A tryptophan lies along a strand of this target, a bacterial nucleotidyltransferase, with glutamates and valines for neighbours. The binder is a nanobody, and both chains are numbered sequentially rather than by an antibody scheme. Every structure and outcome here is computed, with no experiment behind it.

Target: MTQGLRRLGAPRPVAVCAGPGGVPATISRARVEAVREEWVVEDRWWTGEPVRRRYFELVLADGRDVVVFRELEERRWYEQRG

Starting nanobody: DVQLVESGGGLVNPGGSLRLSCAASGRTSSIRWMGWFRQAPGKEREFVVAINRRGFTDDAVSLEGRFTISRDNAKNTVYLQINSLRPEDTAVYYCASINDRRRPVLTDESWYDYWGQGTLVTVSS

Co-folded model of the target and the binder:
Amino acid sequence: MTQGLRRLGAPRPVAVCAGPGGVPATISRARVEAVREEWVVEDRWWTGEPVRRRYFELVLADGRDVVVFRELEERRWYEQRG
Amino acid sequence: DVQLVESGGGLVNPGGSLRLSCAASGRTSSIRWMGWFRQAPGKEREFVVAINRRGFTDDAVSLEGRFTISRDNAKNTVYLQINSLRPEDTAVYYCASINDRRRPVLTDESWYDYWGQGTLVTVSS
């Protein structure tokens, strides 16, 4: 995955199993314990390069806090580093 | 209630940089997101970048990483660092916050509860 993103770290692909409503249940086999926040970014939808992402800030059962998002134009999930 | 006051706007040459500040006062502990919007003459106000309480940020992809938000929790202040300024960056820049709303659309101004009065950035042509 080629980096063209900010210095704090580029998003990277991550395996997510989603449950009801598209809410993540596992992240790379780690169970999701809680959802701290959920938000949406919708931008440039009127162009040929739309950005539509659904973000989740999660607490994993192994103690990690992570942010993941799904590109709504794709089926892929990414972990936001930051 | 929350009060937001922007500062740092001014006239700059193309290629230059500016740092805008947004000082928050009042019930600052209830702020979930702080963000920046801008409105160029004759255009709709548009999302620039936002930051949450834990420091996660999200920015408009079209700005190519030229805009960086940071925060100083001790001063209840967020900053917008604007680099490689271009004439099309000329706009009034507004600070805004989301306090009580859950599952917001960060890029949609109608989701922001409080707004500053704005600070003008002019990039000479």

The tryptophan is the target's W39. The binder's W33 in CDR1 and P104 and L106 in CDR3 rest against it, and the latter pair also make backbone hydrogen bonds with target V40. Around them, binder R32, R54 and R103 form salt bridges with target glutamates. Each round mutates the working design, the best one so far, and is judged against it.

What do G55->N and L106->K do to affinity for the target?

Prediction: They lower it sharply, leaving no reliable pose. Binder G55 in CDR2 has no steady contact, whereas L106 lies against target W39. A charged lysine may suit that spot poorly, but either mutation could be responsible.

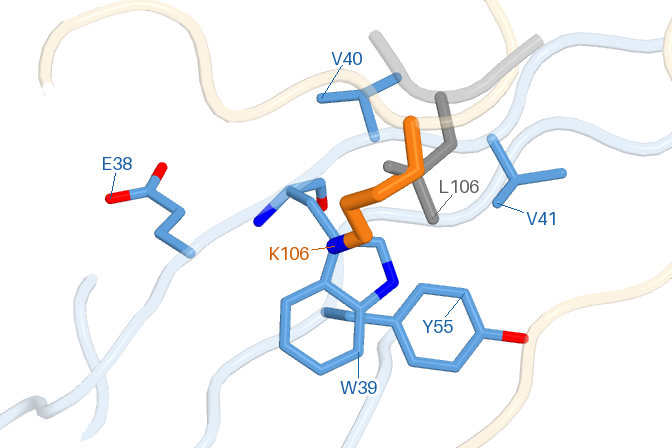
L106->K laid onto the earlier pose near target W39 and V40, with the old side chain gray, the new one orange and target residues blue. Throughout, dashed lines are the polar contacts of just the one model drawn; the description keeps to bonds found in a majority of the models.

After R32->H and G55->A, does the binder attach better?

Prediction: No, far less well, and the model cannot place it with confidence. Histidine is shorter and mostly neutral, a poor substitute in R32's salt bridge with target E37. Glycine 55 may also allow a backbone turn that alanine resists.

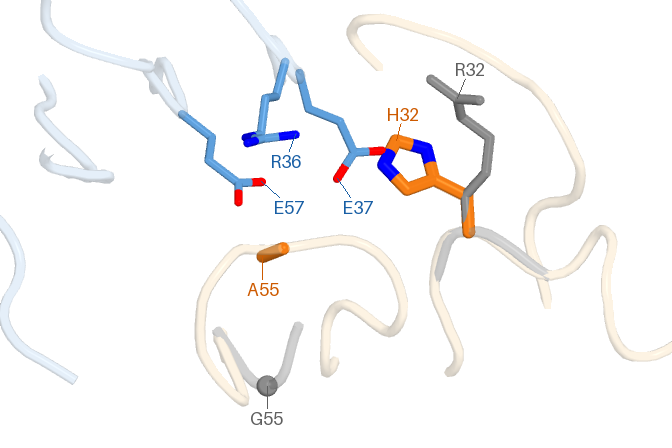
R32->H and G55->A laid onto the earlier pose near target R36, E37 and E57.

If we introduce V105->P, should we expect improvement?

Prediction: No, expect a steep decline, with no dependable pose. Binder V105 touches target V40 and sits between the CDR3 residues that bond to its backbone. Proline restricts the chain's shape and probably disturbs this strand-like pairing.

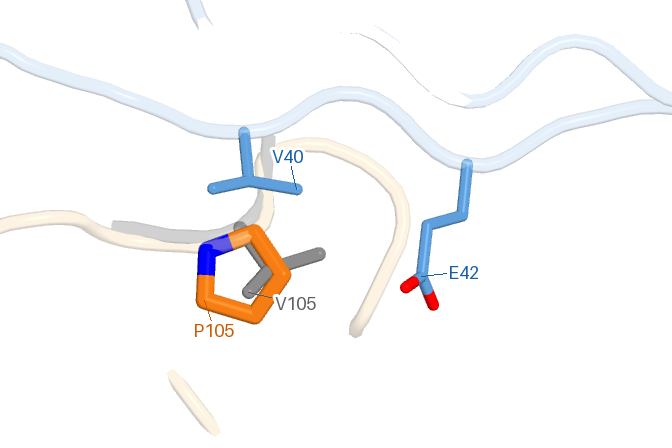
V105->P beside target V40 and E42.

Would F56->R and D58->K disrupt binding?

Prediction: No, they enhance it. In CDR2, arginine keeps the phenylalanine's contact with target V67 and adds a salt bridge to E57. Lysine still touches target V41 but loses the aspartate's hydrogen bond to Y55. The pose shifts, and binder V61 gains a hydrogen bond with target D43. Extra positive charge plausibly suits this acidic surface, though the two mutations cannot be credited separately. Both enter the working design.

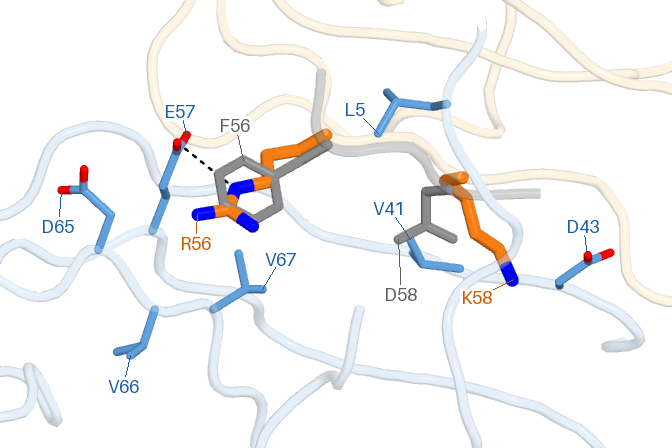
F56->R and D58->K among target V41, D43, E57 and V67.

Does the variant with N52->D, T57->D and D59->N bind less well than the working design?

Prediction: Yes, much less well, and no credible pose emerges. Binder N52 hydrogen-bonds to target E57, so aspartate there would set acid against acid. That is a likely cause, although CDR2 positions 57 and 59, which lack steady contacts, change too.

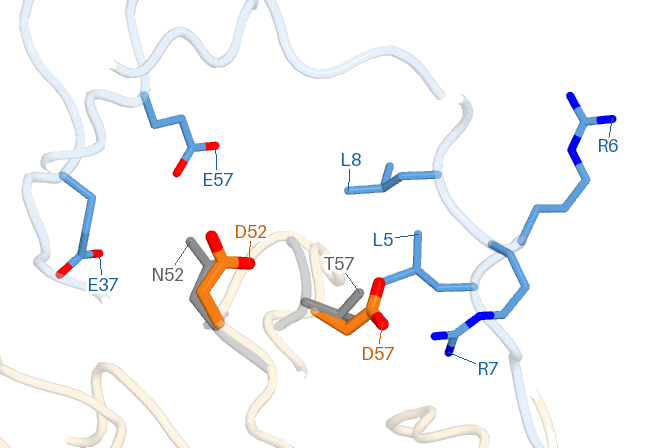
N52->D and T57->D laid onto the earlier pose near target R6, E37 and E57.

What happens to affinity with G55->A and L106->A?

Prediction: It drops heavily, and the pose becomes uncertain. Alanine is too short to cover target W39 as leucine does. Because G55 changes as well, the loss cannot be pinned on that alone.

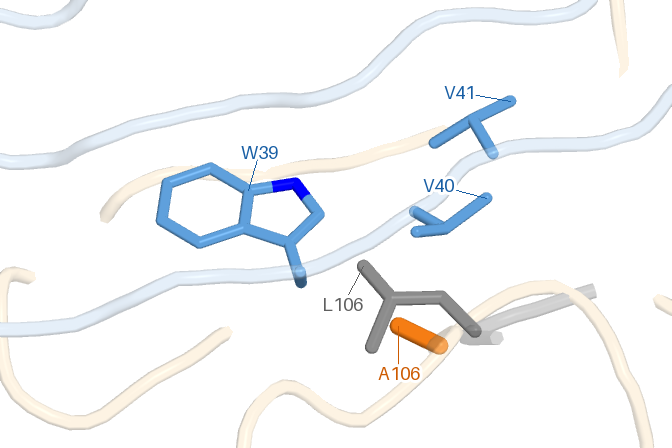
L106->A laid onto the earlier pose near target W39, V40 and V41.

Does the binder hold the target better after V105->R?

Prediction: No, less well. Valine packs against target V40 and E42. Arginine keeps the V40 contact and forms a salt bridge with E42, while the pose shifts. The contacts do not explain the decline, but valine's preference for an extended backbone may matter, which would also fit the proline result.

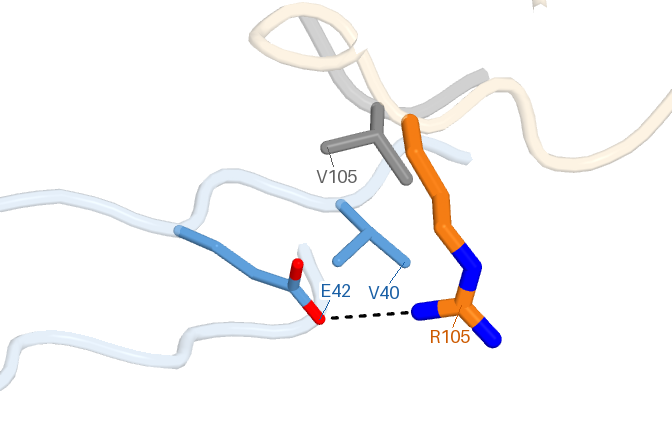
V105->R beside target V40 and E42.

Should we expect W33->Y and T107->H to improve the binder?

Prediction: No, expect a severe decline, without a trustworthy pose. In the working design, W33 lies against target E37 and W39 and hydrogen-bonds to E37, while T107 in CDR3 bonds to the backbone of E42. The new rings may be unable to reproduce either geometry.

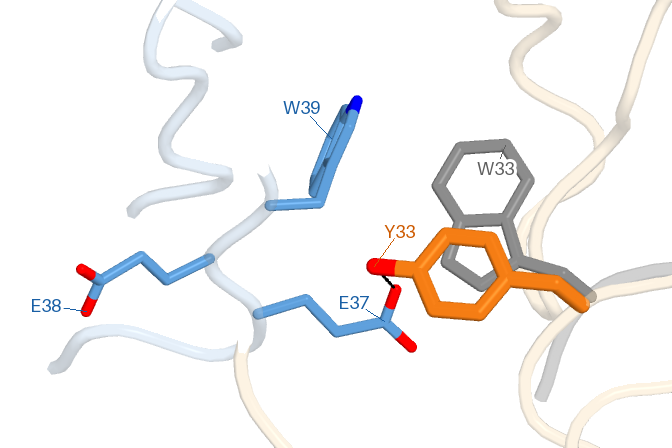
W33->Y near target E37, E38 and W39.

Would N52->T, R103->S and P104->F disrupt binding?

Prediction: Yes, badly, and the binder finds no convincing position. Serine cannot replace R103's salt bridge with target E38, phenylalanine puts a bulky ring where proline fits against W39, and threonine may fall short of N52's partner, E57. Any of these could account for the result.

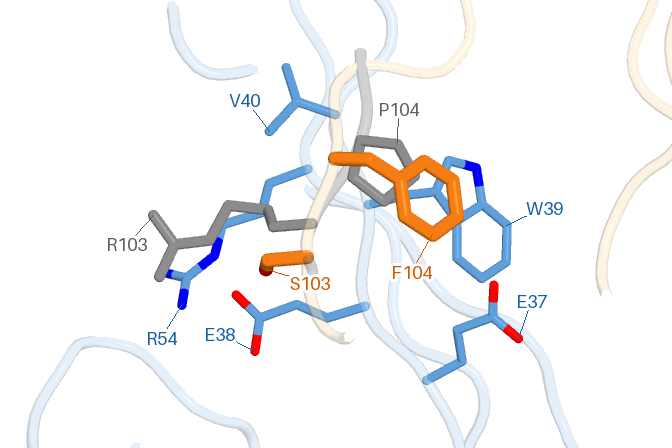
P104->F and R103->S near target E38, W39 and V40.

Does the L106->F variant bind less well than the working design?

Prediction: Yes, far less well, again without a reliable pose. This mutation comes alone, so it shows that hydrophobic character is not enough beside target W39. Leucine's size and shape seem to matter, consistent with the earlier lysine and alanine variants.

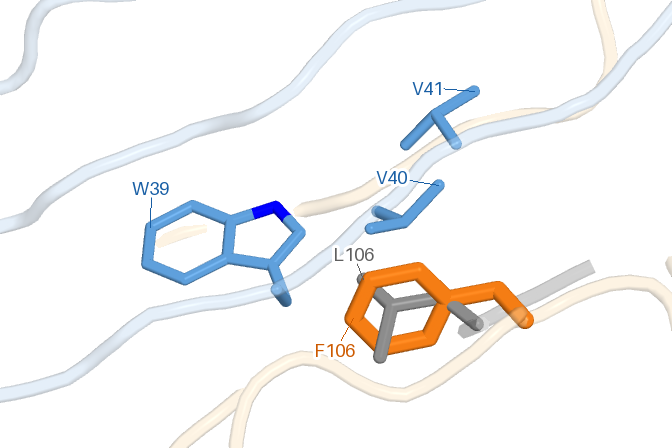
L106->F laid onto the earlier pose near target W39, V40 and V41.

What does K58->A do to affinity?

Prediction: It raises it. Lysine leans on target V41, whereas alanine only grazes V41 and W39. Meanwhile binder T107 gains contact with V41, V61 meets target V51, and R56 bonds to the backbone of D65. Removing a long, charged side chain from this hydrophobic spot may let its neighbours settle. The working design takes A58.

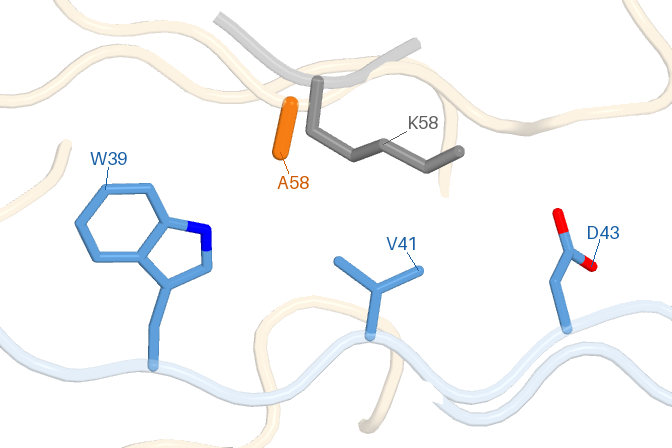
K58->A near target W39, V41 and D43.

After T107->D, does the binder attach better?

Prediction: No, less well. Aspartate retains threonine's contacts with target V41 and E42 and adds a hydrogen bond to the D43 backbone, but it brings a negative charge close to E42. The pose shifts and binder V61 loses its hold on target D43 and V51. Repulsion probably outweighs the added bond.

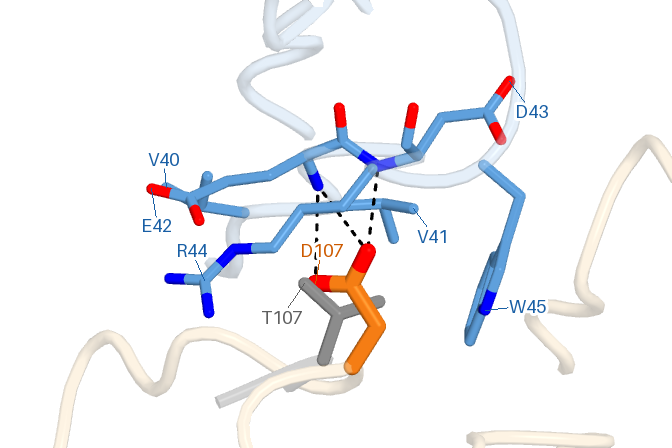
T107->D beside target V41, E42 and D43.

If we introduce N52->S, A58->H and R103->P, should the binder improve?

Prediction: No, expect a decline. Serine loses N52's hydrogen bond to target E57. Proline still touches target E38 but offers it no positive charge, and histidine returns bulk beside V41. Binder R56 and V61 also lose hydrogen bonds, so the damage may have several sources.

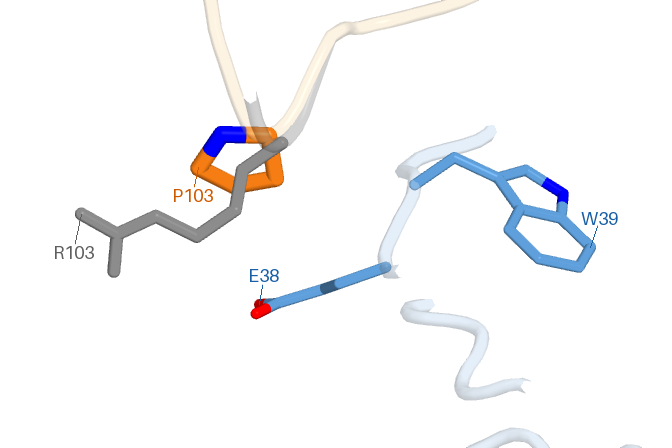
R103->P beside target E38 and W39.

Would T107->R and W111->Y disrupt binding?

Prediction: No, binding looks undisturbed. Arginine gives up threonine's V41 contact and its bond to the E42 backbone, gaining a salt bridge with target E42 and contact with W45. Position 111 in CDR3 has no steady contact either way. Gains and losses appear to cancel, and the working design stays as it is.

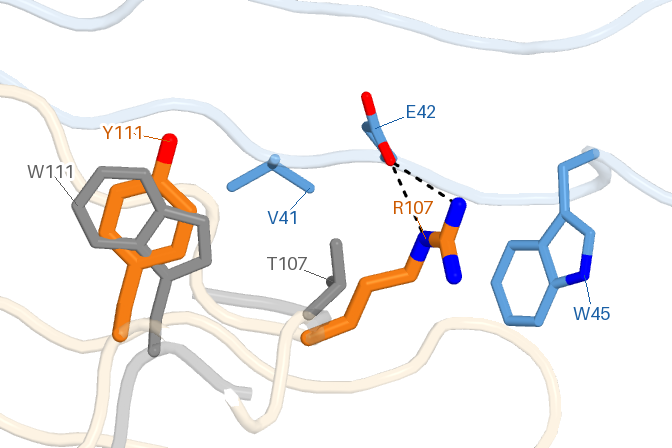
T107->R and W111->Y, shown with target V41, E42 and W45.

Does the variant with W33->F, R54->S and R56->F bind less well?

Prediction: Yes, less well. F33 keeps its packing but cannot hydrogen-bond to target E37. S54 trades salt bridges with E37 and E57 for a hydrogen bond to E57, and F56 gives up its own E57 bridge. In a shifted pose, F56 touches target L8, W39, Y55, V67 and Q80, yet this broad packing apparently fails to repay the lost polar interactions.

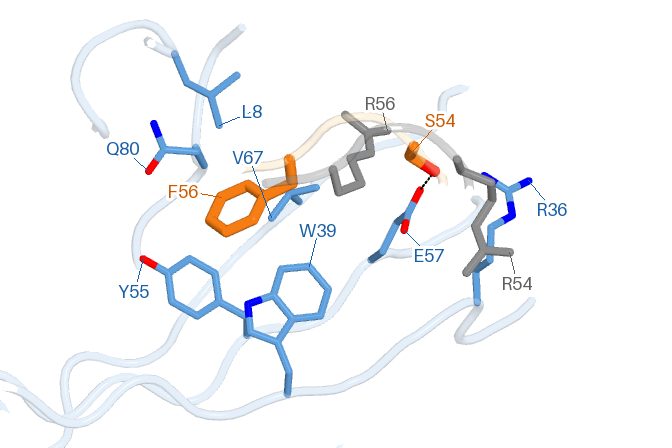
R56->F and R54->S among target W39, Y55, E57 and V67.

What do T57->G, D100->R and T107->R do to affinity?

Prediction: They raise it. R107 again pairs with target E42 and lies against W45. G57 only brushes target L5, and position 100 in CDR3 stays without a steady contact. The pose shifts: binder I51 meets target G4 and L5, and binder R54 gains a backbone hydrogen bond with Q3, while R56 loses its bonds to E57 and D65. T107->R brought no net gain alongside W111->Y, so a more flexible CDR2 or a more positive CDR3 may contribute here. All three mutations are kept.

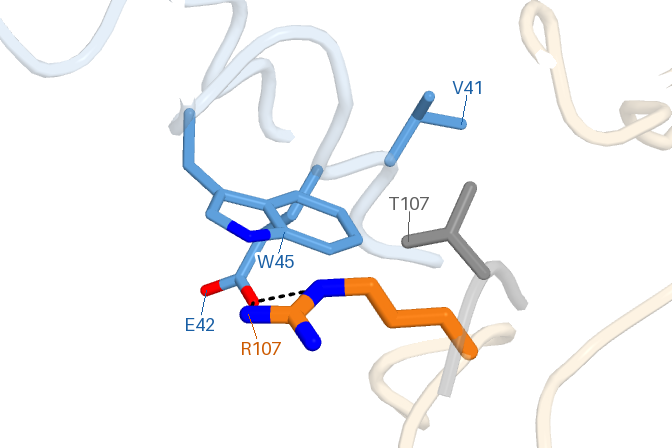
T107->R beside target V41, E42 and W45.

This design is the best overall, with a confidently modelled interface and far better predicted binding than the start. It carries F56->R, T57->G, D58->A, D100->R and T107->R.

Final nanobody: DVQLVESGGGLVNPGGSLRLSCAASGRTSSIRWMGWFRQAPGKEREFVVAINRRGRGADAVSLEGRFTISRDNAKNTVYLQINSLRPEDTAVYYCASINRRRRPVLRDESWYDYWGQGTLVTVSS

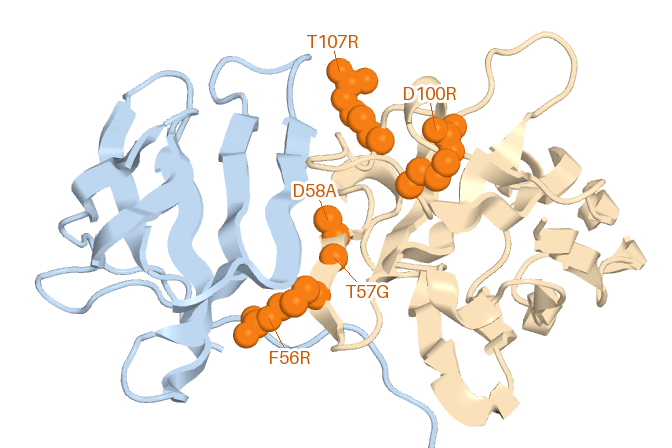
The final complex, with the target pale blue, the binder pale orange and side chains that differ from the start as orange spheres.

The predictions favor a binder that pairs its CDR3 backbone with target V40 and fits closely around W39. That means keeping valine at 105 and leucine at 106, with P104 and W33 alongside, although those two were only changed together with other positions. Around this core they favor arginines facing glutamates: binder R32 toward E37, R54 toward E37 and E57, R103 toward E38, and R107 toward E42, where threonine also serves.

In CDR2 they favor a small residue at 58 beside target V41, and the best model has R56 against W39 and V67, with glycines at 55 and 57 near the target's N-terminal segment. They disfavor an acid at 107 and probably at 52, proline or arginine at 105, and an aromatic ring at 106. An added salt bridge or broader packing does not guarantee better predicted binding, so weigh each against what it displaces.